A glutamate projects from a helix of the target, a DUF370 domain-containing protein from Bacillota, placing a negative charge in a site that also holds several leucines and a proline. The binder is a 120-residue nanobody, numbered sequentially along its chain, as is the target. All structures and changes in binding described here are computed from predicted interfaces, and none is measured.

The target sequence is: MMYLPIGGDMAVRTKAIVGIFDLDNTTTSRHTRQFLQLAEQEGQVVSAAEDLPKAFLLTSEYGLPRVYLTQFNAATLEKRLHISER

The starting nanobody is: QLQLVESGGGLVQAGGSMRLSCAASGTRFIHAAGWHRQAPGKQRELVARINLFGPAYDDSVKGRFTISRDNTKNTVYLQMNSLKVEDTAVYYCAASDGYFSDDPDDFGYWGQGTQVTVSS

Co-folded model of the target and the binder:
Amino acid sequence: MMYLPIGGDMAVRTKAIVGIFDLDNTTTSRHTRQFLQLAEQEGQVVSAAEDLPKAFLLTSEYGLPRVYLTQFNAATLEKRLHISER
Amino acid sequence: QLQLVESGGGLVQAGGSMRLSCAASGTRFIHAAGWHRQAPGKQRELVARINLFGPAYDDSVKGRFTISRDNTKNTVYLQMNSLKVEDTAVYYCAASDGYFSDDPDDFGYWGQGTQVTVSS
Repeated sequence: MMYLPIGGDMAVRTKAIVGIFDLDNTTTSRHTRQFLQLAEQEGQVVSAAEDLPKAFLLTSEYGLPRVYLTQFNAATLEKRLHISER
Repeated sequence: QLQLVESGGGLVQAGGSMRLSCAASGTRFIHAAGWHRQAPGKQRELVARINLFGPAYDDSVKGRFTISRDNTKNTVYLQMNSLKVEDTAVYYCAASDGYFSDDPDDFGYWGQGTQVTVSS
């Protein structure tokens, strides 16, 4: 089983990744923002970033959603993910 | 424990500018913060907030006010330009432990407030 490193000595299971998204006012839809706010209120947000996060990963394991905040942008993580899938 | 101290308020002529500061102590940088104001006899209203999605503003201040932050000083600013008499209020800084807080009920830390008076 492969893991994707996301910073802060954290890694997430690649098979659990639903999506990887930049945190950017111009690219984050209203529905996505409302989702993140609800996820935070429900204790589902975990940070792997020590500074301001640049992206988040949405994961699901056994129907349990999690949001991971990361210092890496989505493009960097997507590139790593495609390499690890090979 | 988080303590918030506002500064920069005072008296200013209509059309003028003023910068409010909110310094936070005792914690790492705040990821979600906002400015609220309360005029006499009115309810407290959100003016501007900044979180990981970036800034957002009440329609009454868009284009005139700018919220920003300085991570190295753990400080949030409100730059107020083109001030109007109706901007007169006590301005409160507020902050949250969260990343995405937007609702006044999500802000658990509040400053004492600073008076802004805009004269015509």

At the start, the binder's CDR2 rests Leu52 on target Pro53, and Phe53 on target Thr28, Arg33, Leu36 and Gln37. In CDR3, Tyr99 and Phe100 both meet target Leu69 and make backbone hydrogen bonds to the glutamate, Glu40, while binder Asp102 hydrogen-bonds to target Gln37. Each step mutates the working design, the best variant so far, and is compared with it.

The first step, Asp106Leu in CDR3, would on this prediction make binding stronger. Both side chains only graze target Gln41, so the contacts do not explain the gain, although shedding a negative charge may help against a site with several acidic residues. Leu106 is carried forward.

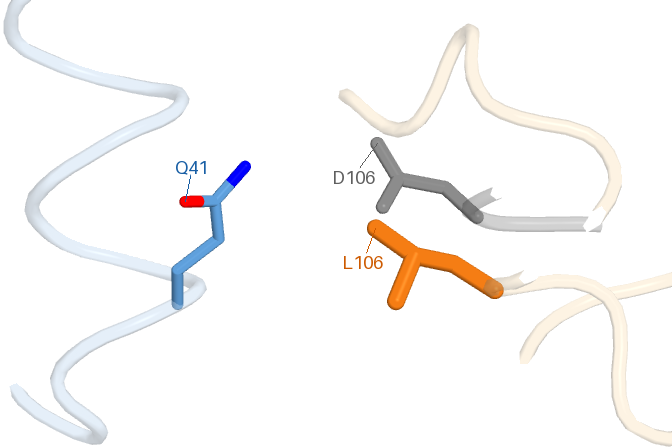
Asp106Leu beside target Gln41, with the old side chain in gray, the new one in orange and the target's residues in blue. Each close-up shows one of several predicted models, with close polar atoms joined by dashes; the text counts only contacts that most of the models share.

As a variant of the working design, Tyr99Pro in CDR3 is a much weaker predicted binder. Tyrosine lies against target Val45, Ser47 and Leu69 and bonds through its backbone to Glu40, whereas proline scarcely reaches Glu40 and Leu69. Proline lacks both an aromatic ring and a backbone amide hydrogen, so it probably sacrifices packing and hydrogen bonding together.

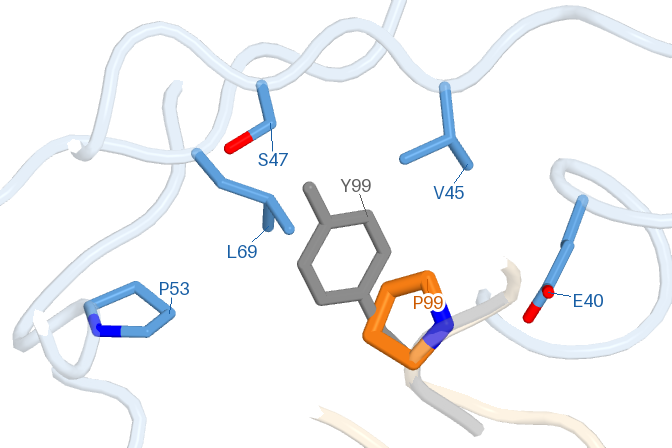
Tyr99Pro with target Glu40, Val45, Ser47, Pro53 and Leu69.

In the computational screen, the neighbouring Phe100Trp is predicted to weaken binding greatly. Tryptophan keeps the backbone bonds to target Gln37 and Glu40 and still covers Leu36 and Glu40, trading packing on Gln37 for Val45 and Leu69. Binder Phe29 also gains contact with target Leu52. These contacts do not account for the loss, though the larger ring may fit less comfortably against the helix.

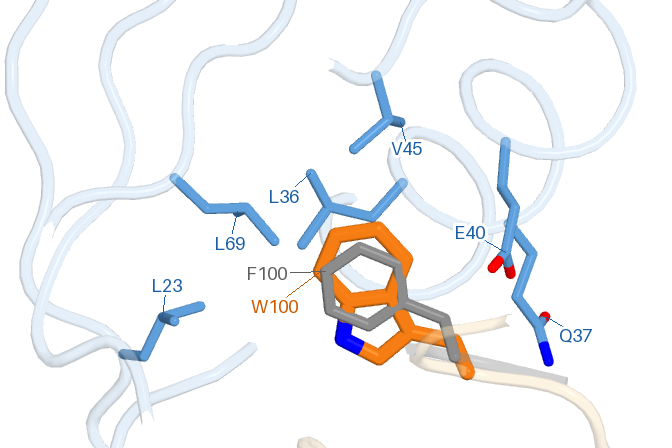
Phe100Trp among target Leu23, Leu36, Gln37, Glu40, Val45 and Leu69.

With Phe53Glu in CDR2, the binder is expected to fall far below the working design. The phenyl ring spans target Arg33, Leu36 and Gln37, while glutamate meets only Thr28 and Arg33. An acid beside an arginine might look attractive, but no salt bridge appears, and uncovering the hydrophobic Leu36 is a likely cost.

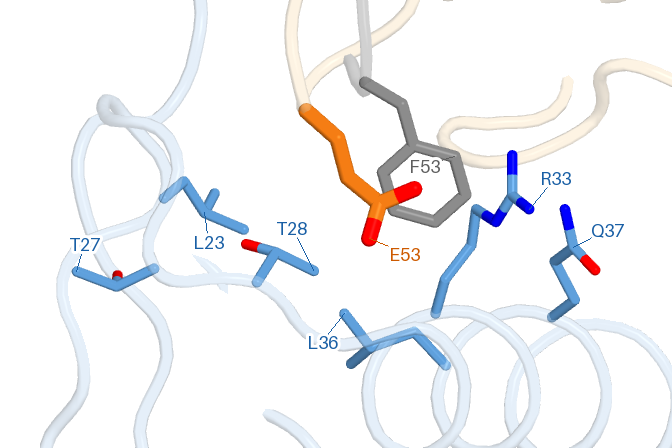
Phe53Glu with target Thr28, Arg33, Leu36 and Gln37.

By the model's estimate, Tyr99Arg would make binding much weaker. Tyrosine covers target Val45, Ser47 and Leu69, but the arginine variant cannot be placed reliably, so its contacts are unknown. A flexible, charged chain is plausibly a poor substitute for a ring on this largely nonpolar surface.

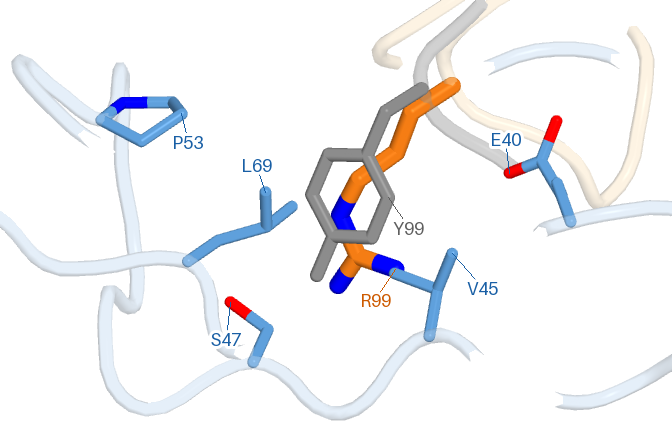
Tyr99Arg with target Glu40, Val45, Ser47 and Leu69.

The variant combining Phe29His in CDR1, Phe53His in CDR2 and Ser101Lys in CDR3 is computed to be a far weaker binder. Beforehand, Phe29 rests on target Asp51, Phe53 lies along the helix bearing Leu36, and Ser101 brushes target Glu40. Afterwards no dependable complex emerges. Making two hydrophobic rings more polar may be responsible, but the three effects cannot be separated.

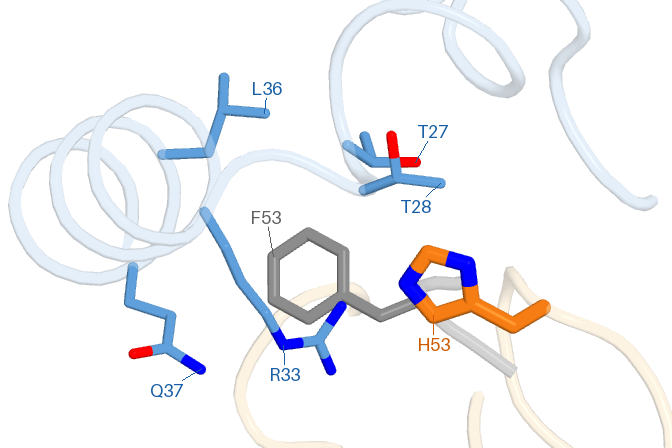
Phe53His with target Thr27, Thr28, Arg33, Leu36 and Gln37.

The screen predicts that Phe100His weakens binding sharply. Phenylalanine sits against target Leu36, Gln37 and Glu40, whereas the histidine variant has no trustworthy binding geometry. Since a smaller, polar ring and the larger tryptophan both fare poorly, this position appears sensitive to size as well as hydrophobicity.

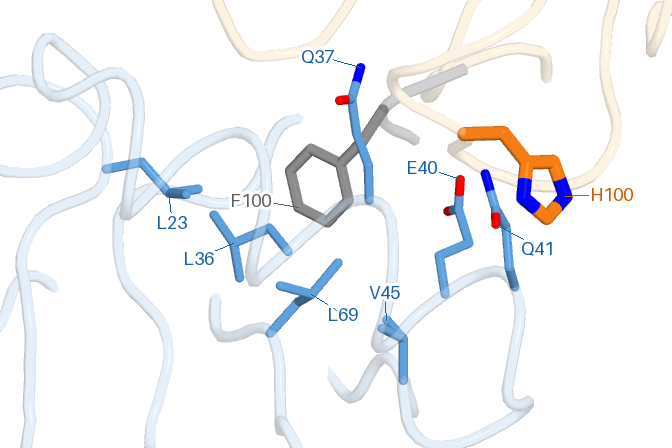
Phe100His laid onto the earlier design's pose, with target Leu36, Gln37, Glu40 and Leu69.

With His31Lys in CDR1, Tyr99Phe and the reversion Leu106Asp in place, the binder is predicted to outperform the working design. His31 lightly touches target Asp51, Leu52 and Pro53, and Leu106 grazes target Gln41, but neither replacement holds a steady contact. Phe99 keeps the backbone bond to target Glu40 and the packing on Ser47 and Leu69, exchanging Val45 for Pro53. Elsewhere, binder Phe29, Arg69 and Asn71 gain contact with target Leu52, and binder Asp102 loses its bond to Gln37. Removing the hydroxyl may suit the ring's nonpolar neighbours, but no mutation can be credited alone. All three are carried forward.

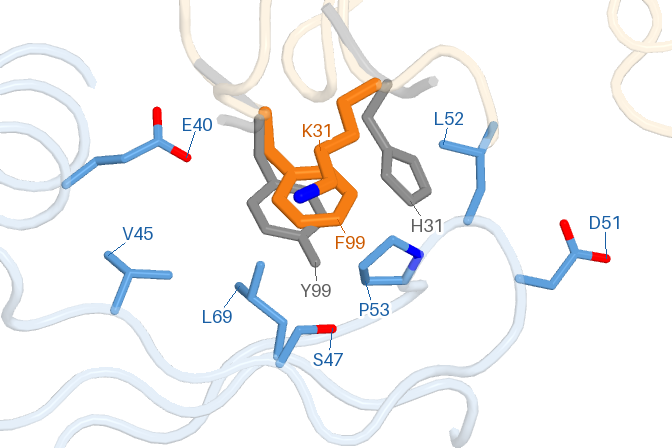
Tyr99Phe and His31Lys with target Glu40, Ser47, Asp51, Leu52, Pro53 and Leu69.

On this prediction, Gly54Glu in CDR2 would make binding weaker. Glycine has no lasting contact with the target, and glutamate only skims target Arg33, while binder Phe29 gains contact with target Glu50. The contacts offer no clear cause; perhaps the loop benefits from glycine's backbone freedom next to Phe53.

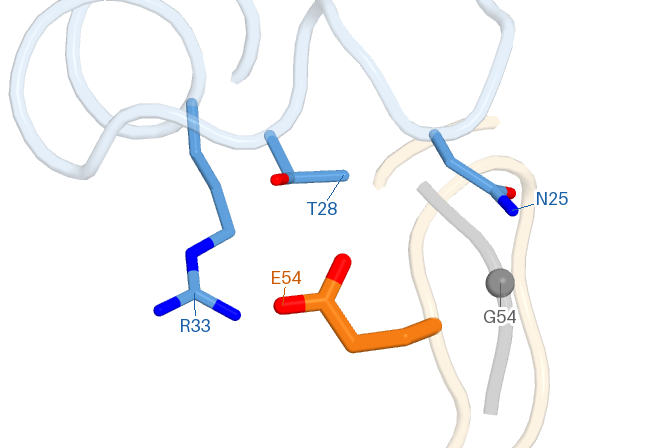
Gly54Glu near target Asn25, Thr28 and Arg33.

The Phe53Tyr variant is modelled as a much weaker binder than the working design. Tyrosine retains target Arg33 and Leu36, swaps Gln37 for Thr28, and adds hydrogen bonds from its own backbone to Asn25 and to the backbone of Arg33. Binder Phe100, however, loses its backbone bond to target Gln37. Accommodating the hydroxyl may shift the binder on the helix, so that new hydrogen bonds accompany a poorer overall fit.

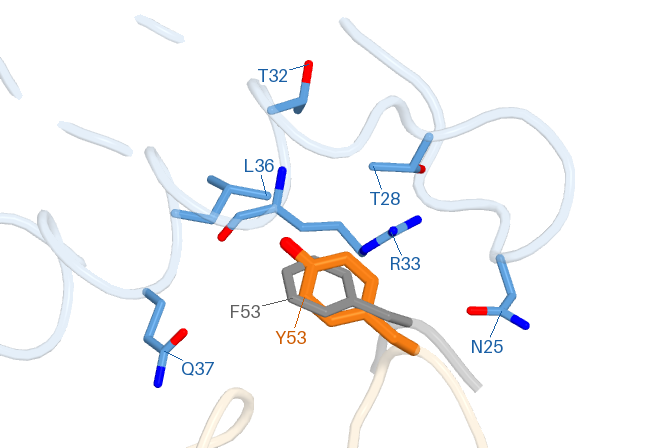
Phe53Tyr with target Asn25, Thr28, Arg33, Leu36 and Gln37.

Screened together, Phe53Tyr, Gly54Glu and Phe100Leu are predicted to weaken binding severely. Both original rings lie on target Leu36 and Gln37, and the variant finds no reliable placement. Two of these mutations are already unfavourable alone, so the step says little about Leu100 itself.

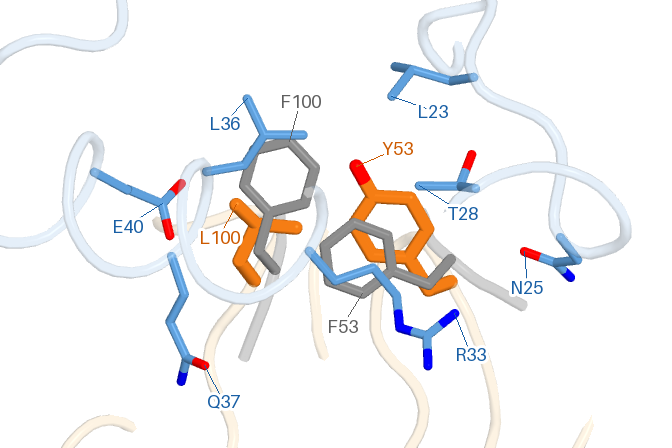
Phe100Leu and Phe53Tyr with target Leu23, Arg33, Leu36, Gln37 and Glu40.

With Phe99Asn in place, the binder is expected to underperform the working design by a wide margin. The ring bridges target Ser47, Pro53 and Leu69, and without it the model settles on no convincing complex. Asparagine is probably too short and polar to cover that surface.

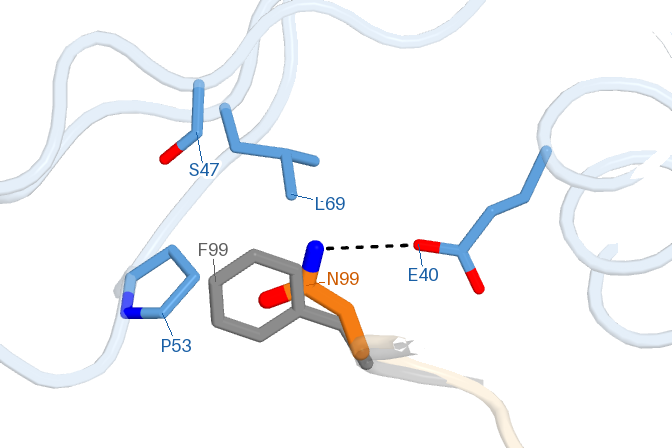
Phe99Asn with target Glu40, Ser47, Pro53 and Leu69.

According to the calculation, Phe99Leu would make binding much weaker. Leucine preserves the hydrophobicity that suits target Pro53 and Leu69, yet this variant's position on the target is also uncertain. The comparison suggests that the breadth and flatness of the ring matter too.

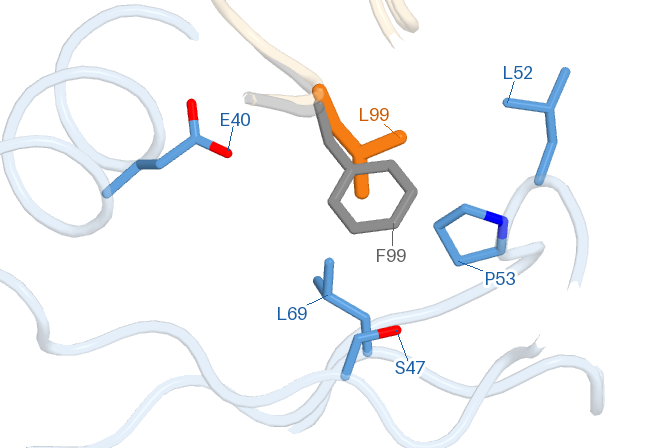
Phe99Leu with target Glu40, Ser47, Leu52, Pro53 and Leu69.

As a variant of the working design, Gly98Leu in CDR3 is a stronger predicted binder. Glycine hardly reaches target Glu40, whereas leucine packs against it, plausibly using the nonpolar methylene groups beneath the charge. Binder Phe29 also gains target Glu50 and Pro53, and binder Leu52 gains target Leu52, so some benefit may come from closer seating on the target's loop. Leu98 joins the working design.

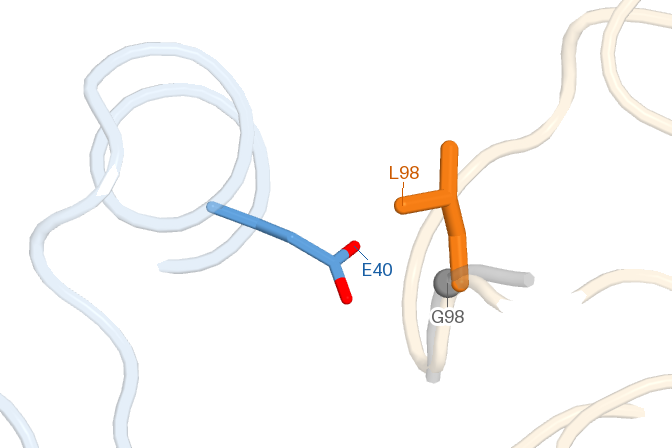
Gly98Leu beside target Glu40.

In the screen, Phe99Met is predicted to weaken binding greatly. Methionine keeps the backbone bond to target Glu40 and the packing on Pro53 and Leu69, but gives up Ser47. Binder Phe53 and Phe100 also lose target Thr27 and Leu23, respectively, which suggests that a rigid ring here helps to seat the other two.

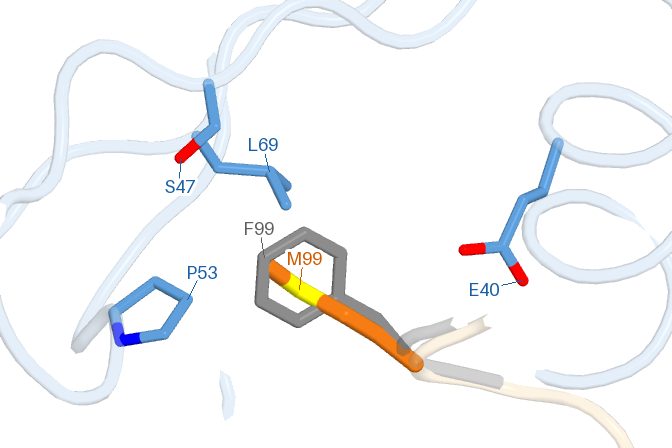
Phe99Met with target Glu40, Ser47, Pro53 and Leu69.

With Arg28Lys in CDR1, Leu98Tyr and Phe99His, the binder is predicted to fall far short of the working design. Lysine loses arginine's hydrogen bond to the backbone of target Glu50, while Tyr98 still lies on Glu40. His99 keeps the backbone bond to Glu40 and adds another hydrogen bond to it, retaining target Leu69 but releasing Ser47 and Pro53. Binder Leu52 gains target Leu23, but binder Phe29 and Arg69 lose target Leu52, and Phe29 also loses Pro53. A looser hold on the target's loop is a plausible cause, though it cannot be assigned to one mutation.

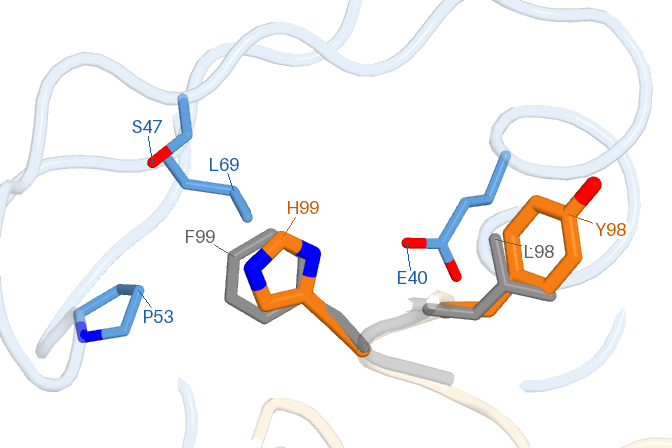
Phe99His and Leu98Tyr with target Glu40, Ser47, Pro53 and Leu69.

The best design of the series differs from the start by His31Lys, Gly98Leu and Tyr99Phe. Its interface is confidently modelled, and its predicted binding is far stronger than that of the starting nanobody.

Its sequence is: QLQLVESGGGLVQAGGSMRLSCAASGTRFIKAAGWHRQAPGKQRELVARINLFGPAYDDSVKGRFTISRDNTKNTVYLQMNSLKVEDTAVYYCAASDLFFSDDPDDFGYWGQGTQVTVSS

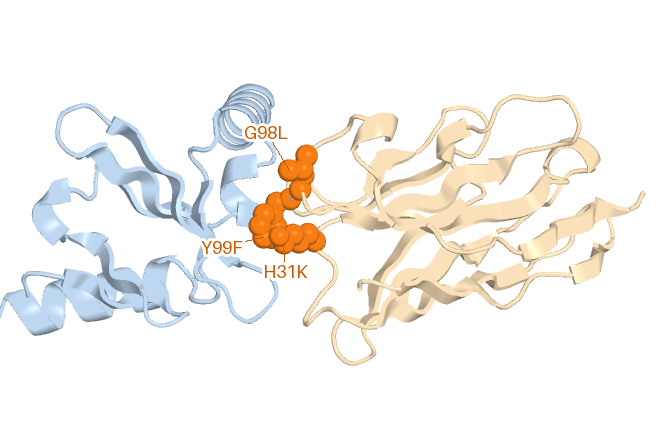
The final complex, with the target in pale blue, the binder in pale orange and the side chains that differ from the start as orange spheres.

The predictions favour a binder built around three phenylalanines. Phe53 lies on target Thr27, Arg33, Leu36 and Gln37, Phe100 on target Leu23, Leu36, Gln37, Glu40 and Leu69, and Phe99 on target Ser47, Pro53 and Leu69. Hydrogen bonds from the CDR3 backbone to target Gln37 and Glu40 accompany this packing, and Asp102 again bonds to Gln37 in the final model. Around that core, the predictions prefer leucine to glycine at binder position 98, against Glu40, and glycine to glutamate at position 54. The favoured design also holds the target's loop from Glu50 to Pro53 through binder Arg28, Phe29, Leu52 and the framework residue Arg69.

The changes to avoid fall mainly on the three rings. Position 99 appears to need a six-membered aromatic ring, for which even leucine and methionine are poor substitutes, and at positions 53 and 100 no replacement tried matches phenylalanine, including tyrosine at the former and tryptophan at the latter. Despite the charged residues of this site, the predictions favour closely fitted nonpolar surface over charges or extra hydrogen bonds gained at its expense.